Substitutions in a minibinder against a DUF5615 family PIN-like protein

The target, a DUF5615 family PIN-like protein from the Terrabacteria group: MLRLLSDENFNGDIVRGLFLRQPDLDLVRVQDVGLRKVDDQAILDWAANNERILLTHDRATMPDFAYERLARGEQMAGLFVVNDRMPVRQVIDELLLLIDCSEQPEWKGVVLYLPL

The starting binder, 73 residues long: QKNKVYRFKISTPDGKYKFYLSIVAYDPKGVKVVVYVSDSPDDPDERKEEIEVTLDEFNSLIREFLLFRKENR

The two are predicted to dock like this:
């Protein structure tokens, strides 16, 4: 089971579909933990401190901030960059595969792009 | 049981970051390879090779690895 954090602009249909398929999913949203309108570096800091893998559609800047953290020797639980043009069903299927068939520590310091 | 570990390095376009992908061969007759994803695959008794792969190649290996785990859980 993975511990996930979705950023503010992450597609809500994906989150709802994940919970319908796995009601015990450990996912929190940035907007639900008091991080609305917070910059990307603060989101990555919070995710690292709370040991949560970050889900984002932001392929333009979020990966660069993650790589800068790693270059400074700072921790990161993981970053999943989901292409925003993927069919929602495919995203849900691939995320459930990751949730069910991988372990949280395997993603430490990893930037993973979906689709797989 | 003898395990072989191969390390794949995934490079960003700027070359600053890496990920290690371990390959473990379960069948000595060689028709199927089990791939394990790890952040630090260390085995002091094995020769380790760092092999660069594209992100597409890395994703394909992850997908095969996860599907293998799914079929064998």
């Amino acid at each position: 089971m993975l511990r996930l954090l979705s950023d503010e602009n992450f597609n809500g249909d994906i989150v709802r579909g994940l919970f319908l398929r796995q009601p015990d999913l450990d996912l929190v949203r940035v907007q639900d933990v008091g991080l609305r309108k917070v910059d990307d570096q603060a989101i990555l800091d919070w995710a690292a401190n709370n040991e949560r893998i970050l889900l984002t559609h932001d392929r333009a800047t979020m990966p660069d901030f993650a790589y800068e953290r790693l270059a400074r020797g700072e921790q990161m639980a993981g970053l999943f960059v989901v292409n925003d043009r993927m069919p929602v069903r495919q995203v849900i299927d691939e995320l459930l595969l990751l949730i069910d068939c991988s372990e949280q520590p395997e993603w430490k310091g990893v930037v993973l792009y979906l689709p797989l | 049981q003898k395990n072989k570990v191969y390390r794949f390095k995934i490079s960003t376009p700027d070359g600053k970051y890496k990920f290690y992908l371990s390959i473990v061969a379960y069948d000595p007759k060689g028709v199927k390879v089990v791939v394990y994803v790890s952040d630090s695959p260390d085995d002091p008794d094995e020769r380790k090779e760092e092999i660069e792969v594209t992100l597409d190649e890395f994703n394909s290996l992850i997908r095969e690895f996860l599907l293998f785990r799914k079929e064998n859980r």

The site spans the target's helical Leu97, Leu98, Cys101, Glu106 and Trp107, a strand running from Val110 to Tyr113, the following loop with Pro115 and Leu116, and Tyr67 on another helix. At the start, the binder meets it mainly through one helix, from Leu55 to Lys70. All structures and binding outcomes here are predictions, with no experimental measurements behind them.

Each variant is built on and compared with the template, the best design so far. Substitutions carry forward only when a variant becomes the template.

1. Would glutamine in place of Tyr26, with histidine in place of Leu55, hurt the binder's grip on the target? No, it is predicted to improve it. On the binder's first strand, Tyr26 has no lasting contact, whereas Gln26 rests against the target's Tyr67 and Val111 and hydrogen-bonds to the Val111 backbone. His55, on the helix, keeps leucine's contact with the target's Tyr113. The binder repositions, and its Arg7 and Phe8 gain hydrogen bonds to the target backbone around Glu106 and Lys108. These polar links plausibly help, though neither substitution can be credited alone. This variant becomes the template.

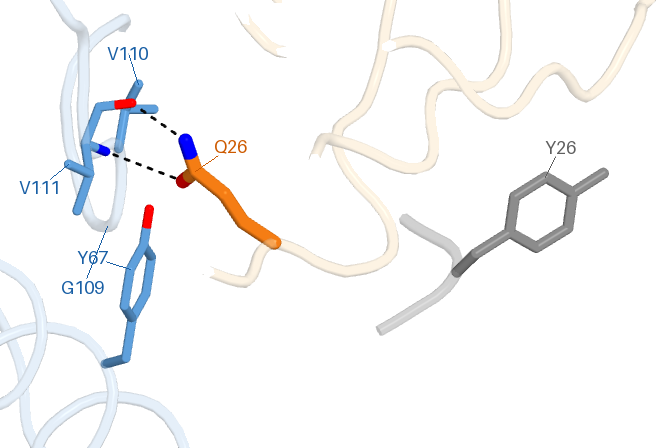
Glutamine in place of Tyr26 near the target's Tyr67 and Val111, with the old binder overlaid on the new pose, the old side chain gray, the new one orange and target residues blue. Here and below, any dashes link polar atoms that lie close in one sampled model; the text goes by what most predictions agree on, which may be fewer bonds.

2. So if I introduce tryptophan in place of Gln26, asparagine in place of Pro28 and valine in place of Asn59, does binding go down? Yes, predicted binding drops sharply. Trp26 loses glutamine's contacts, and Asn28 loses proline's contact with the target's Tyr67. On the helix, Val59 still touches the target's Leu116, but its hydrocarbon side chain cannot replace asparagine's hydrogen bonds to the Tyr113 and Pro115 backbone. The binder's Arg7 and Phe8 lose their hydrogen bonds too. Any of these losses could contribute.

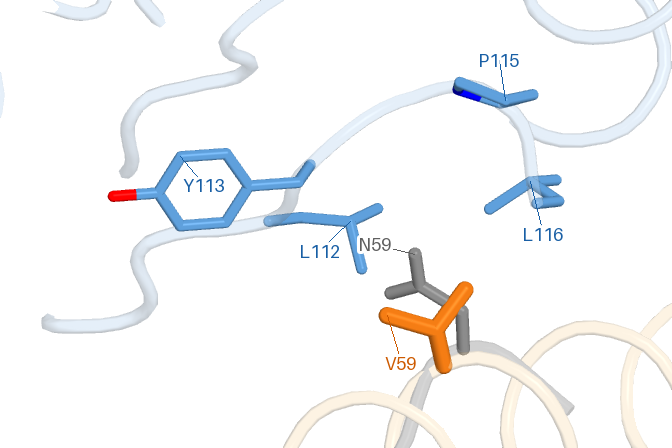
Valine in place of Asn59, near the target's Tyr113, Pro115 and Leu116.

3. Is the variant with tyrosine in place of Phe8 and alanine in place of Lys70 worth synthesizing if my goal is tighter binding? No, it is expected to bind worse. Phe8, in a binder loop, lies against the target's Glu106 and Trp107 and hydrogen-bonds to Glu106 through its backbone, while Tyr8 only grazes them. On the helix, the short Ala70 hardly reaches the target's Cys101, which lysine covers. Both positions lose contact, so the cost may be shared.

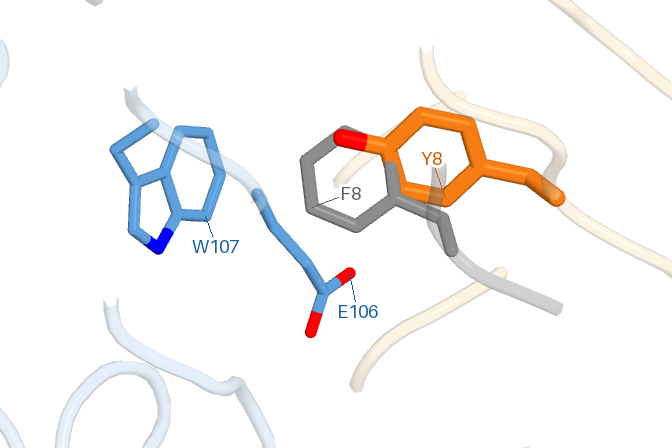
Tyrosine in place of Phe8, beside the target's Glu106 and Trp107.

4. Is serine in place of Asn59 worth pursuing for binding? Yes, it is predicted to bind better. Serine gives up the hydrogen bond to the target's Pro115 but keeps the one to the Tyr113 backbone, along with the Leu116 contact. The binder's Phe58 and Ile62 now meet the target's Val110 and Leu112 respectively, and His55 hydrogen-bonds to the target's Tyr67. A smaller polar side chain may let the helix settle better, outweighing the loss of the bonds from Arg7 and Phe8 to the target's Glu106. Ser59 joins the template.

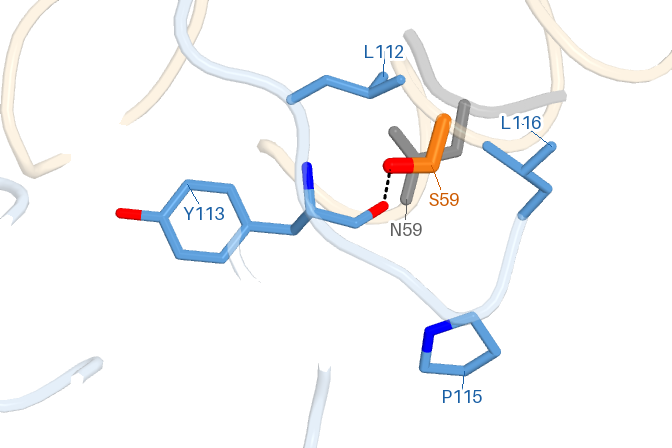
Serine in place of Asn59, near the target's Leu112, Tyr113 and Leu116.

5. I'm planning to introduce lysine in place of Pro28. What happens to binding? Predicted binding stays about where it is. Lysine keeps this loop's contact with the target's Tyr67 and adds a salt bridge to Asp64. Such a charge pair may earn little because both partners must give up favorable interactions with water. The template keeps Pro28.

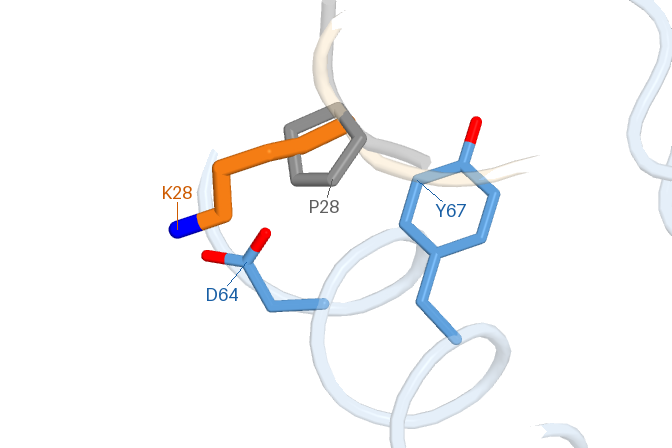
Lysine in place of Pro28, with the target's Asp64 and Tyr67.

6. Would glutamate in place of Tyr6 hurt the binder's grip? No, the modelled grip improves. Tyr6 only brushes the target's Pro105, Glu106 and Lys108, and Glu6 makes no consistent contact. The benefit seems indirect: its loop neighbors Arg7 and Phe8 recover their hydrogen bonds to the target's Glu106, although Ile62 leaves the target's Trp107. Removing the bulky ring may let the loop lie more favorably. Glu6 is carried forward.

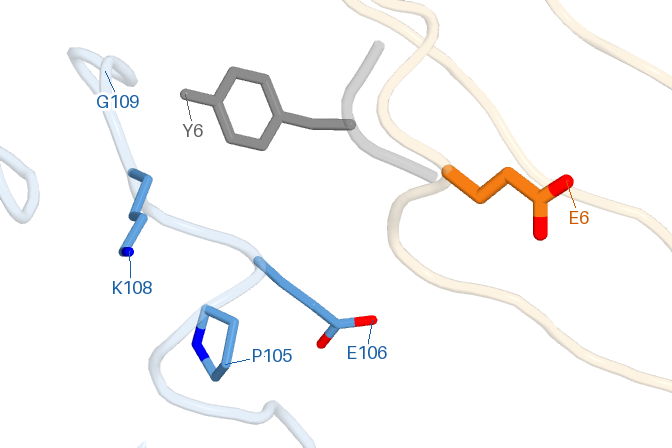
Glutamate in place of Tyr6, near the target's Pro105, Glu106 and Lys108.

7. So if I introduce asparagine in place of Phe8, does binding go down? Yes, it drops in the prediction. Asn8 hydrogen-bonds to the target's Lys108 backbone, but the ring's contacts with Glu106 and Trp107 disappear, as do the hydrogen bonds made by the Phe8 backbone and by Arg7. A small polar group apparently cannot seat this loop as phenylalanine does.

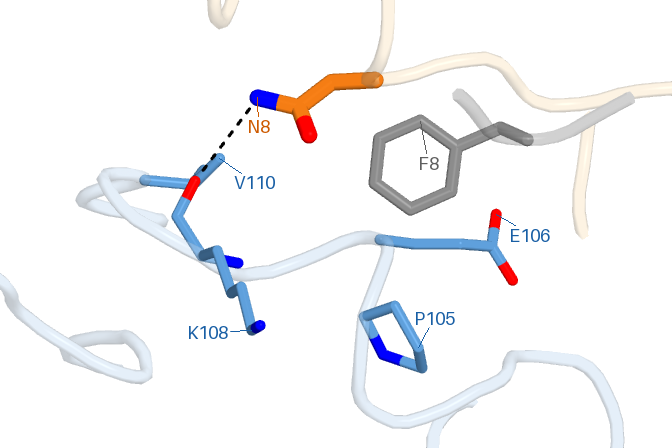
Asparagine in place of Phe8 near the target's Glu106 and Lys108, with the old binder overlaid on the new pose.

8. Is arginine in place of Leu66 worth synthesizing for tighter binding? No, it is predicted to bind much worse. Leu66, on the helix, nestles among the target's Leu97, Leu98, Cys101 and Ser102. Arginine gains a salt bridge to Glu106 and a hydrogen bond to the Cys101 backbone, but loses Leu98. The binder shifts, and its Arg69 and Lys70 each give up some packing. The new polar bonds probably cannot pay for putting a charge on this largely hydrophobic patch.

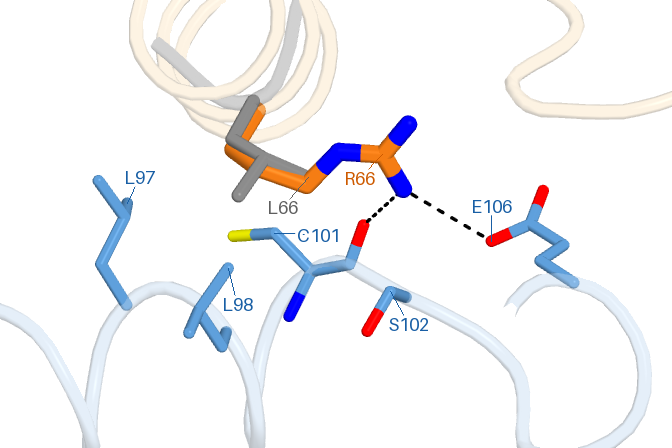
Arginine in place of Leu66, with the target's Leu97, Leu98, Cys101 and Glu106.

9. Is the variant with threonine in place of Val5, proline in place of Arg7 and asparagine in place of Phe8 worth pursuing? No, computed binding is worse. Neither residue at position 5 engages the target. Pro7 touches the target's Glu106 but cannot donate arginine's hydrogen bonds to the Glu106 and Lys108 backbone, and Asn8 makes only glancing contact. Since Asn8 is unfavorable on its own, proline's share is uncertain.

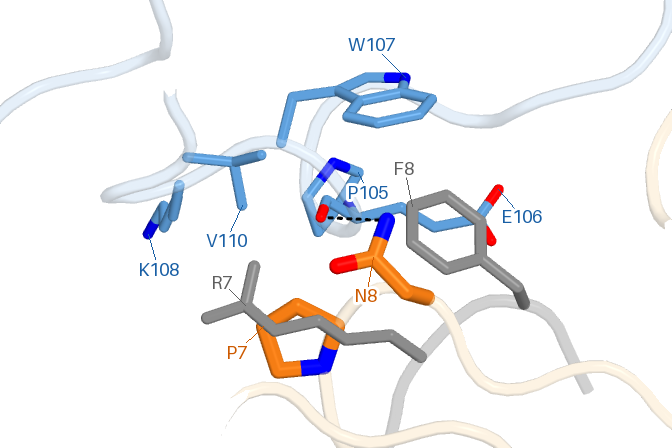
Proline in place of Arg7 and asparagine in place of Phe8, near the target's Glu106, Trp107 and Lys108.

10. I'm planning to introduce leucine in place of Phe58 and tyrosine in place of Leu66. What happens to binding? It is predicted to decrease. Phe58 covers the target's Val110 and Leu112, whereas the smaller Leu58 merely skims Val111. Tyr66 keeps leucine's partners, adds the target's Trp107 and hydrogen-bonds to Glu106, while Arg7 loses its own bond to that residue. Lost cover on the target strand or crowding by tyrosine could be responsible.

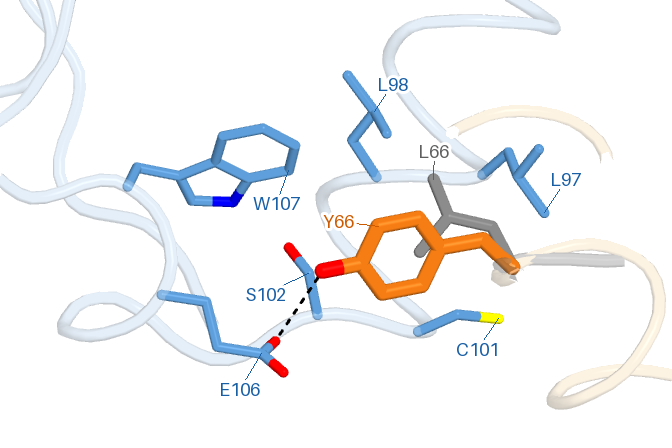
Tyrosine in place of Leu66, with the target's Leu97, Leu98, Glu106 and Trp107.

11. Would methionine in place of Leu67, with lysine in place of Arg73, hurt the binder's grip? No, binding is expected to hold roughly steady. Methionine, similarly hydrophobic, keeps the helix in touch with the target's Leu97. At the binder's C-terminus, Lys73 loses arginine's hydrogen bond to the target's Asp100 backbone and its contact with Cys101, suggesting that these matter little. The template is unchanged.

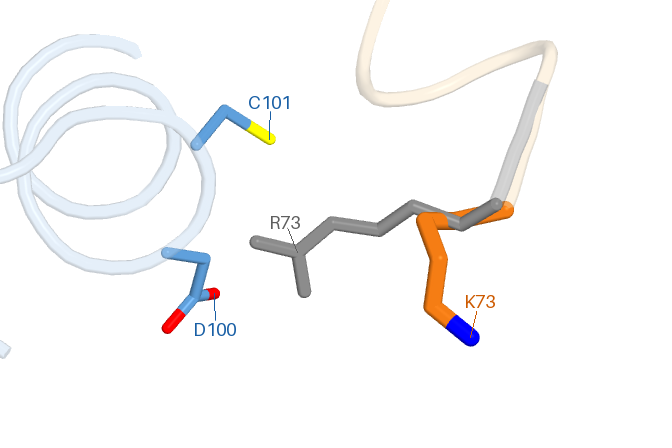
Lysine in place of Arg73, near the target's Asp100 and Cys101.

12. So if I introduce leucine in place of Phe8, does binding go down? Yes, modelled binding falls. Leucine still touches the target's Glu106 and Trp107, but the backbone hydrogen bond to Glu106 goes, and the binder's Phe58 slips off the target's Val110. Hydrophobicity alone seems insufficient here, and the shape of the phenyl ring probably matters.

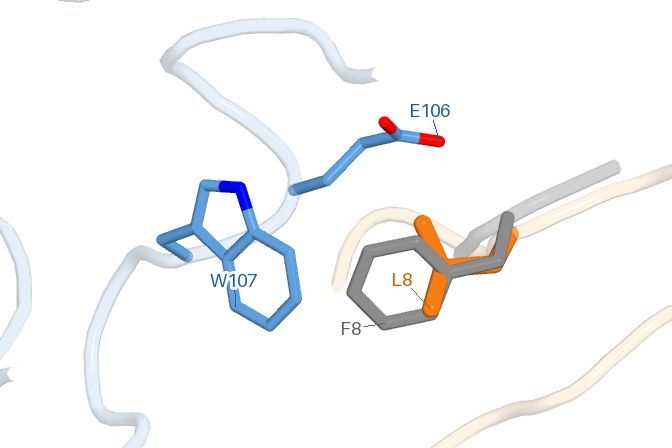
Leucine in place of Phe8, beside the target's Glu106 and Trp107.

13. Is arginine in place of Ile62 worth synthesizing for tighter binding? No, it is expected to bind far worse. Ile62, in the helix, rests on the target's Leu112. Arginine keeps that contact, reaches Trp107 and forms a salt bridge with Glu106, but the binder's Arg7 and Phe8 lose their hydrogen bonds to the target. The long, charged side chain may suit this hydrophobic spot poorly and compete with the loop for Glu106.

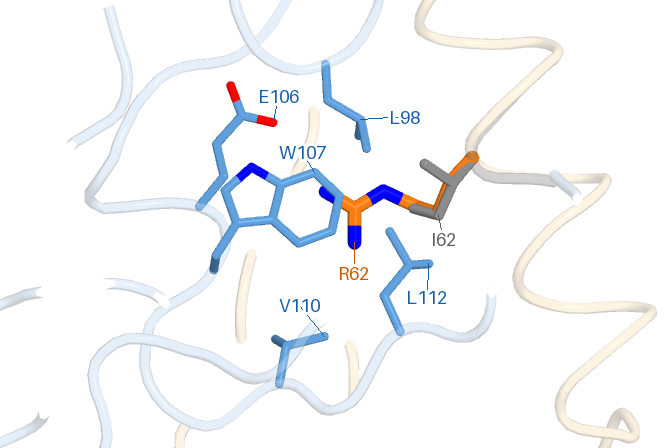
Arginine in place of Ile62, with the target's Glu106, Trp107 and Leu112.

14. Is the variant with tyrosine in place of Phe58 and phenylalanine in place of Ile62 worth pursuing? No, predicted binding is much weaker. Tyr58 keeps the target's Leu112 but loses Val110, and Phe62 trades Leu112 for Leu98 and Trp107. The binder's Phe8 loses its hydrogen bond, and Leu66 and Lys70 lose some contact. The added bulk may keep the helix from lying snugly.

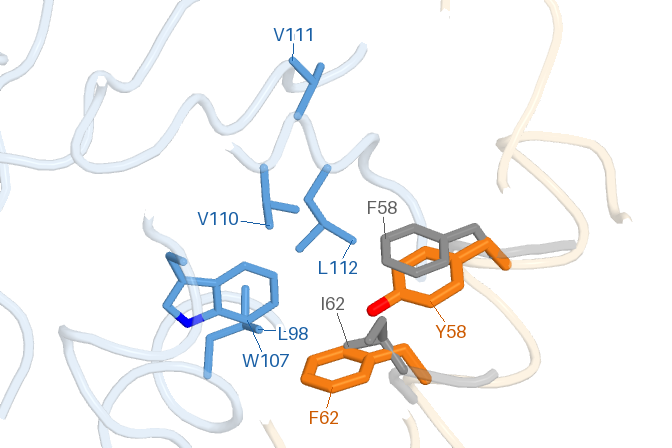
Tyrosine in place of Phe58 and phenylalanine in place of Ile62, near the target's Leu98, Trp107, Val110 and Leu112.

15. I'm planning to introduce isoleucine in place of Asp27. What happens to binding? Computed binding decreases. At this position on the binder's first strand, both residues make only faint contact with the target's Tyr67. The contacts do not explain the loss.

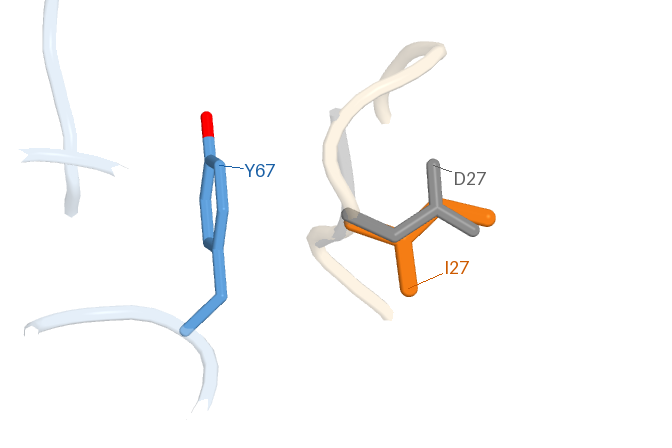
Isoleucine in place of Asp27, near the target's Tyr67.

16. Would glutamine in place of Arg73 hurt the binder's grip? No, the predicted grip is about the same. Glutamine only brushes the target's Asp100 and Cys101, giving up arginine's hydrogen bond. As with Lys73, this suggests that the chain's last residue contributes little. The template keeps Arg73.

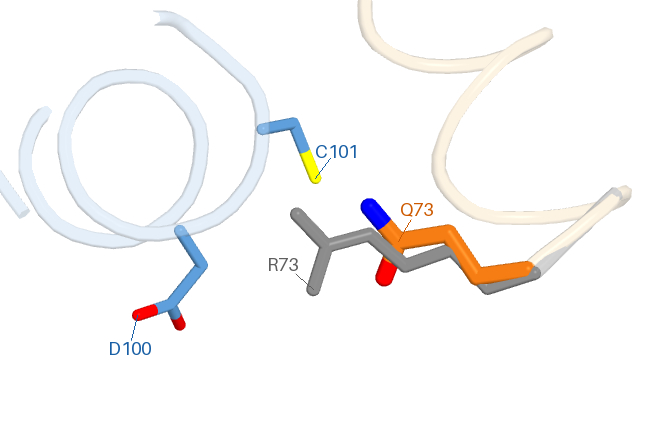
Glutamine in place of Arg73, near the target's Asp100 and Cys101.

17. So if I introduce tryptophan in place of Leu66 and methionine in place of Lys70, does binding go down? Yes, it is predicted to drop steeply. Trp66 keeps leucine's partners and adds the target's Trp107, while Met70 touches Leu97 and Cys101 as lysine does. However, the binder's Leu67 leaves the target's Leu97, and Phe8 loses its hydrogen bond. The large ring may prop the helix away, though methionine's part cannot be separated.

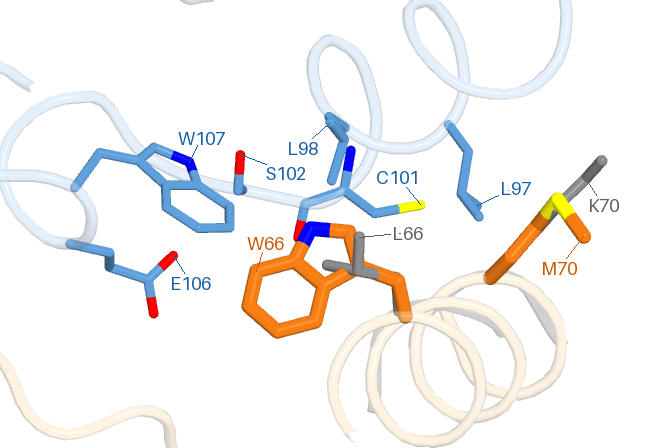
Tryptophan in place of Leu66 and methionine in place of Lys70, with the target's Leu97, Leu98, Cys101 and Trp107.

18. Is tyrosine in place of Phe58, on its own, worth synthesizing for tighter binding? No, it is expected to bind worse. Tyr58 again keeps the target's Leu112 and loses Val110, and the binder's Arg7 and Phe8 lose their bonds to the target's Glu106. The hydroxyl seems ill suited to this nonpolar surface. The loss is smaller than in variant 14, suggesting that Phe62 adds a cost there.

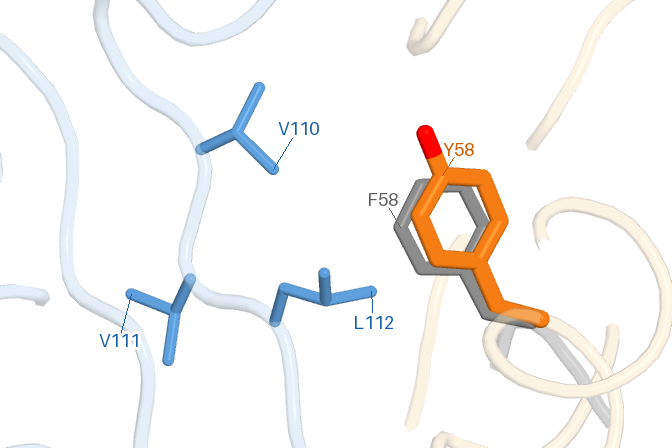
Tyrosine in place of Phe58, beside the target's Val110, Val111 and Leu112.

19. Is the variant with lysine in place of Pro28, leucine in place of Val35 and lysine in place of Arg63 worth pursuing? Yes, it is predicted to bind better. Lys28 keeps the contact with the target's Tyr67, this time without a salt bridge to Asp64. Position 35, on the binder's second strand, stays clear of the target, and Lys63 on the helix touches the target's Leu116 as arginine does. Lys28 alone makes little difference in variant 5, and the contacts do not account for the gain. All three substitutions enter the template.

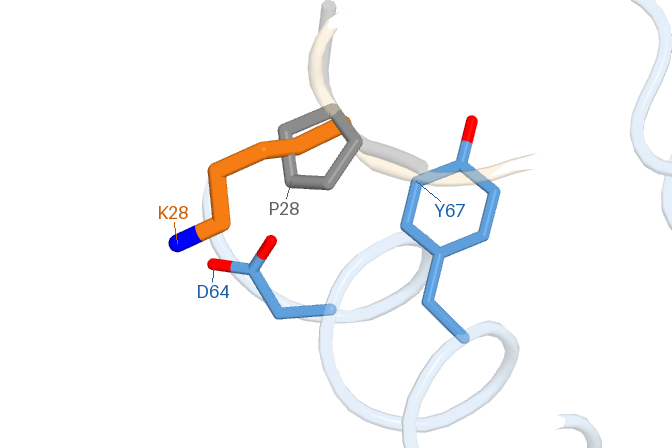
Lysine in place of Pro28, near the target's Asp64 and Tyr67.

Variant 19 is the best design overall. It carries Glu6, Gln26, Lys28, Leu35, His55, Ser59 and Lys63, and is predicted to bind far better than the starting binder, with a confidently modelled interface.

Its sequence: QKNKVERFKISTPDGKYKFYLSIVAQDKKGVKVVLYVSDSPDDPDERKEEIEVTHDEFSSLIKEFLLFRKENR

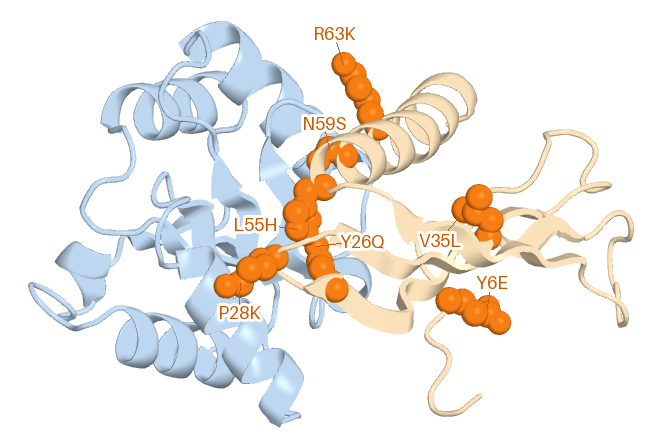
The final complex, with the target pale blue, the binder pale orange and side chains that differ from the start shown as orange spheres.

What does this target want from a binder? The predictions favor a helix with closely fitted nonpolar side chains: Phe58 over the target's Val110 and Leu112, Ile62 on Leu112, and Leu66 among Leu97, Leu98 and Cys101. The binder's Leu67, Arg69 and Lys70 extend this surface, with Arg69 pairing with the target's Glu106.

Around that core, they favor hydrogen bonds to the target's backbone, from the small Ser59 to Tyr113, from Gln26 to Val111, and from Arg7 to Glu106 and Lys108. The binder's His55 links the target's Tyr67 and Tyr113. In the binder's N-terminal loop, phenylalanine is preferred at position 8, against the target's Glu106 and Trp107, and glutamate is preferred to tyrosine at position 6. Position 73 tolerates the changes tried.

The predictions argue against arginine at binder positions 62 and 66, even with a new salt bridge, and against tyrosine at 58 and isoleucine at 27. Aromatic rings at 62 or 66 also look unfavorable, though they appear only alongside other substitutions. Overall, the predictions favor preserving the fit of the helix and its neighboring loop over adding contacts that disturb either.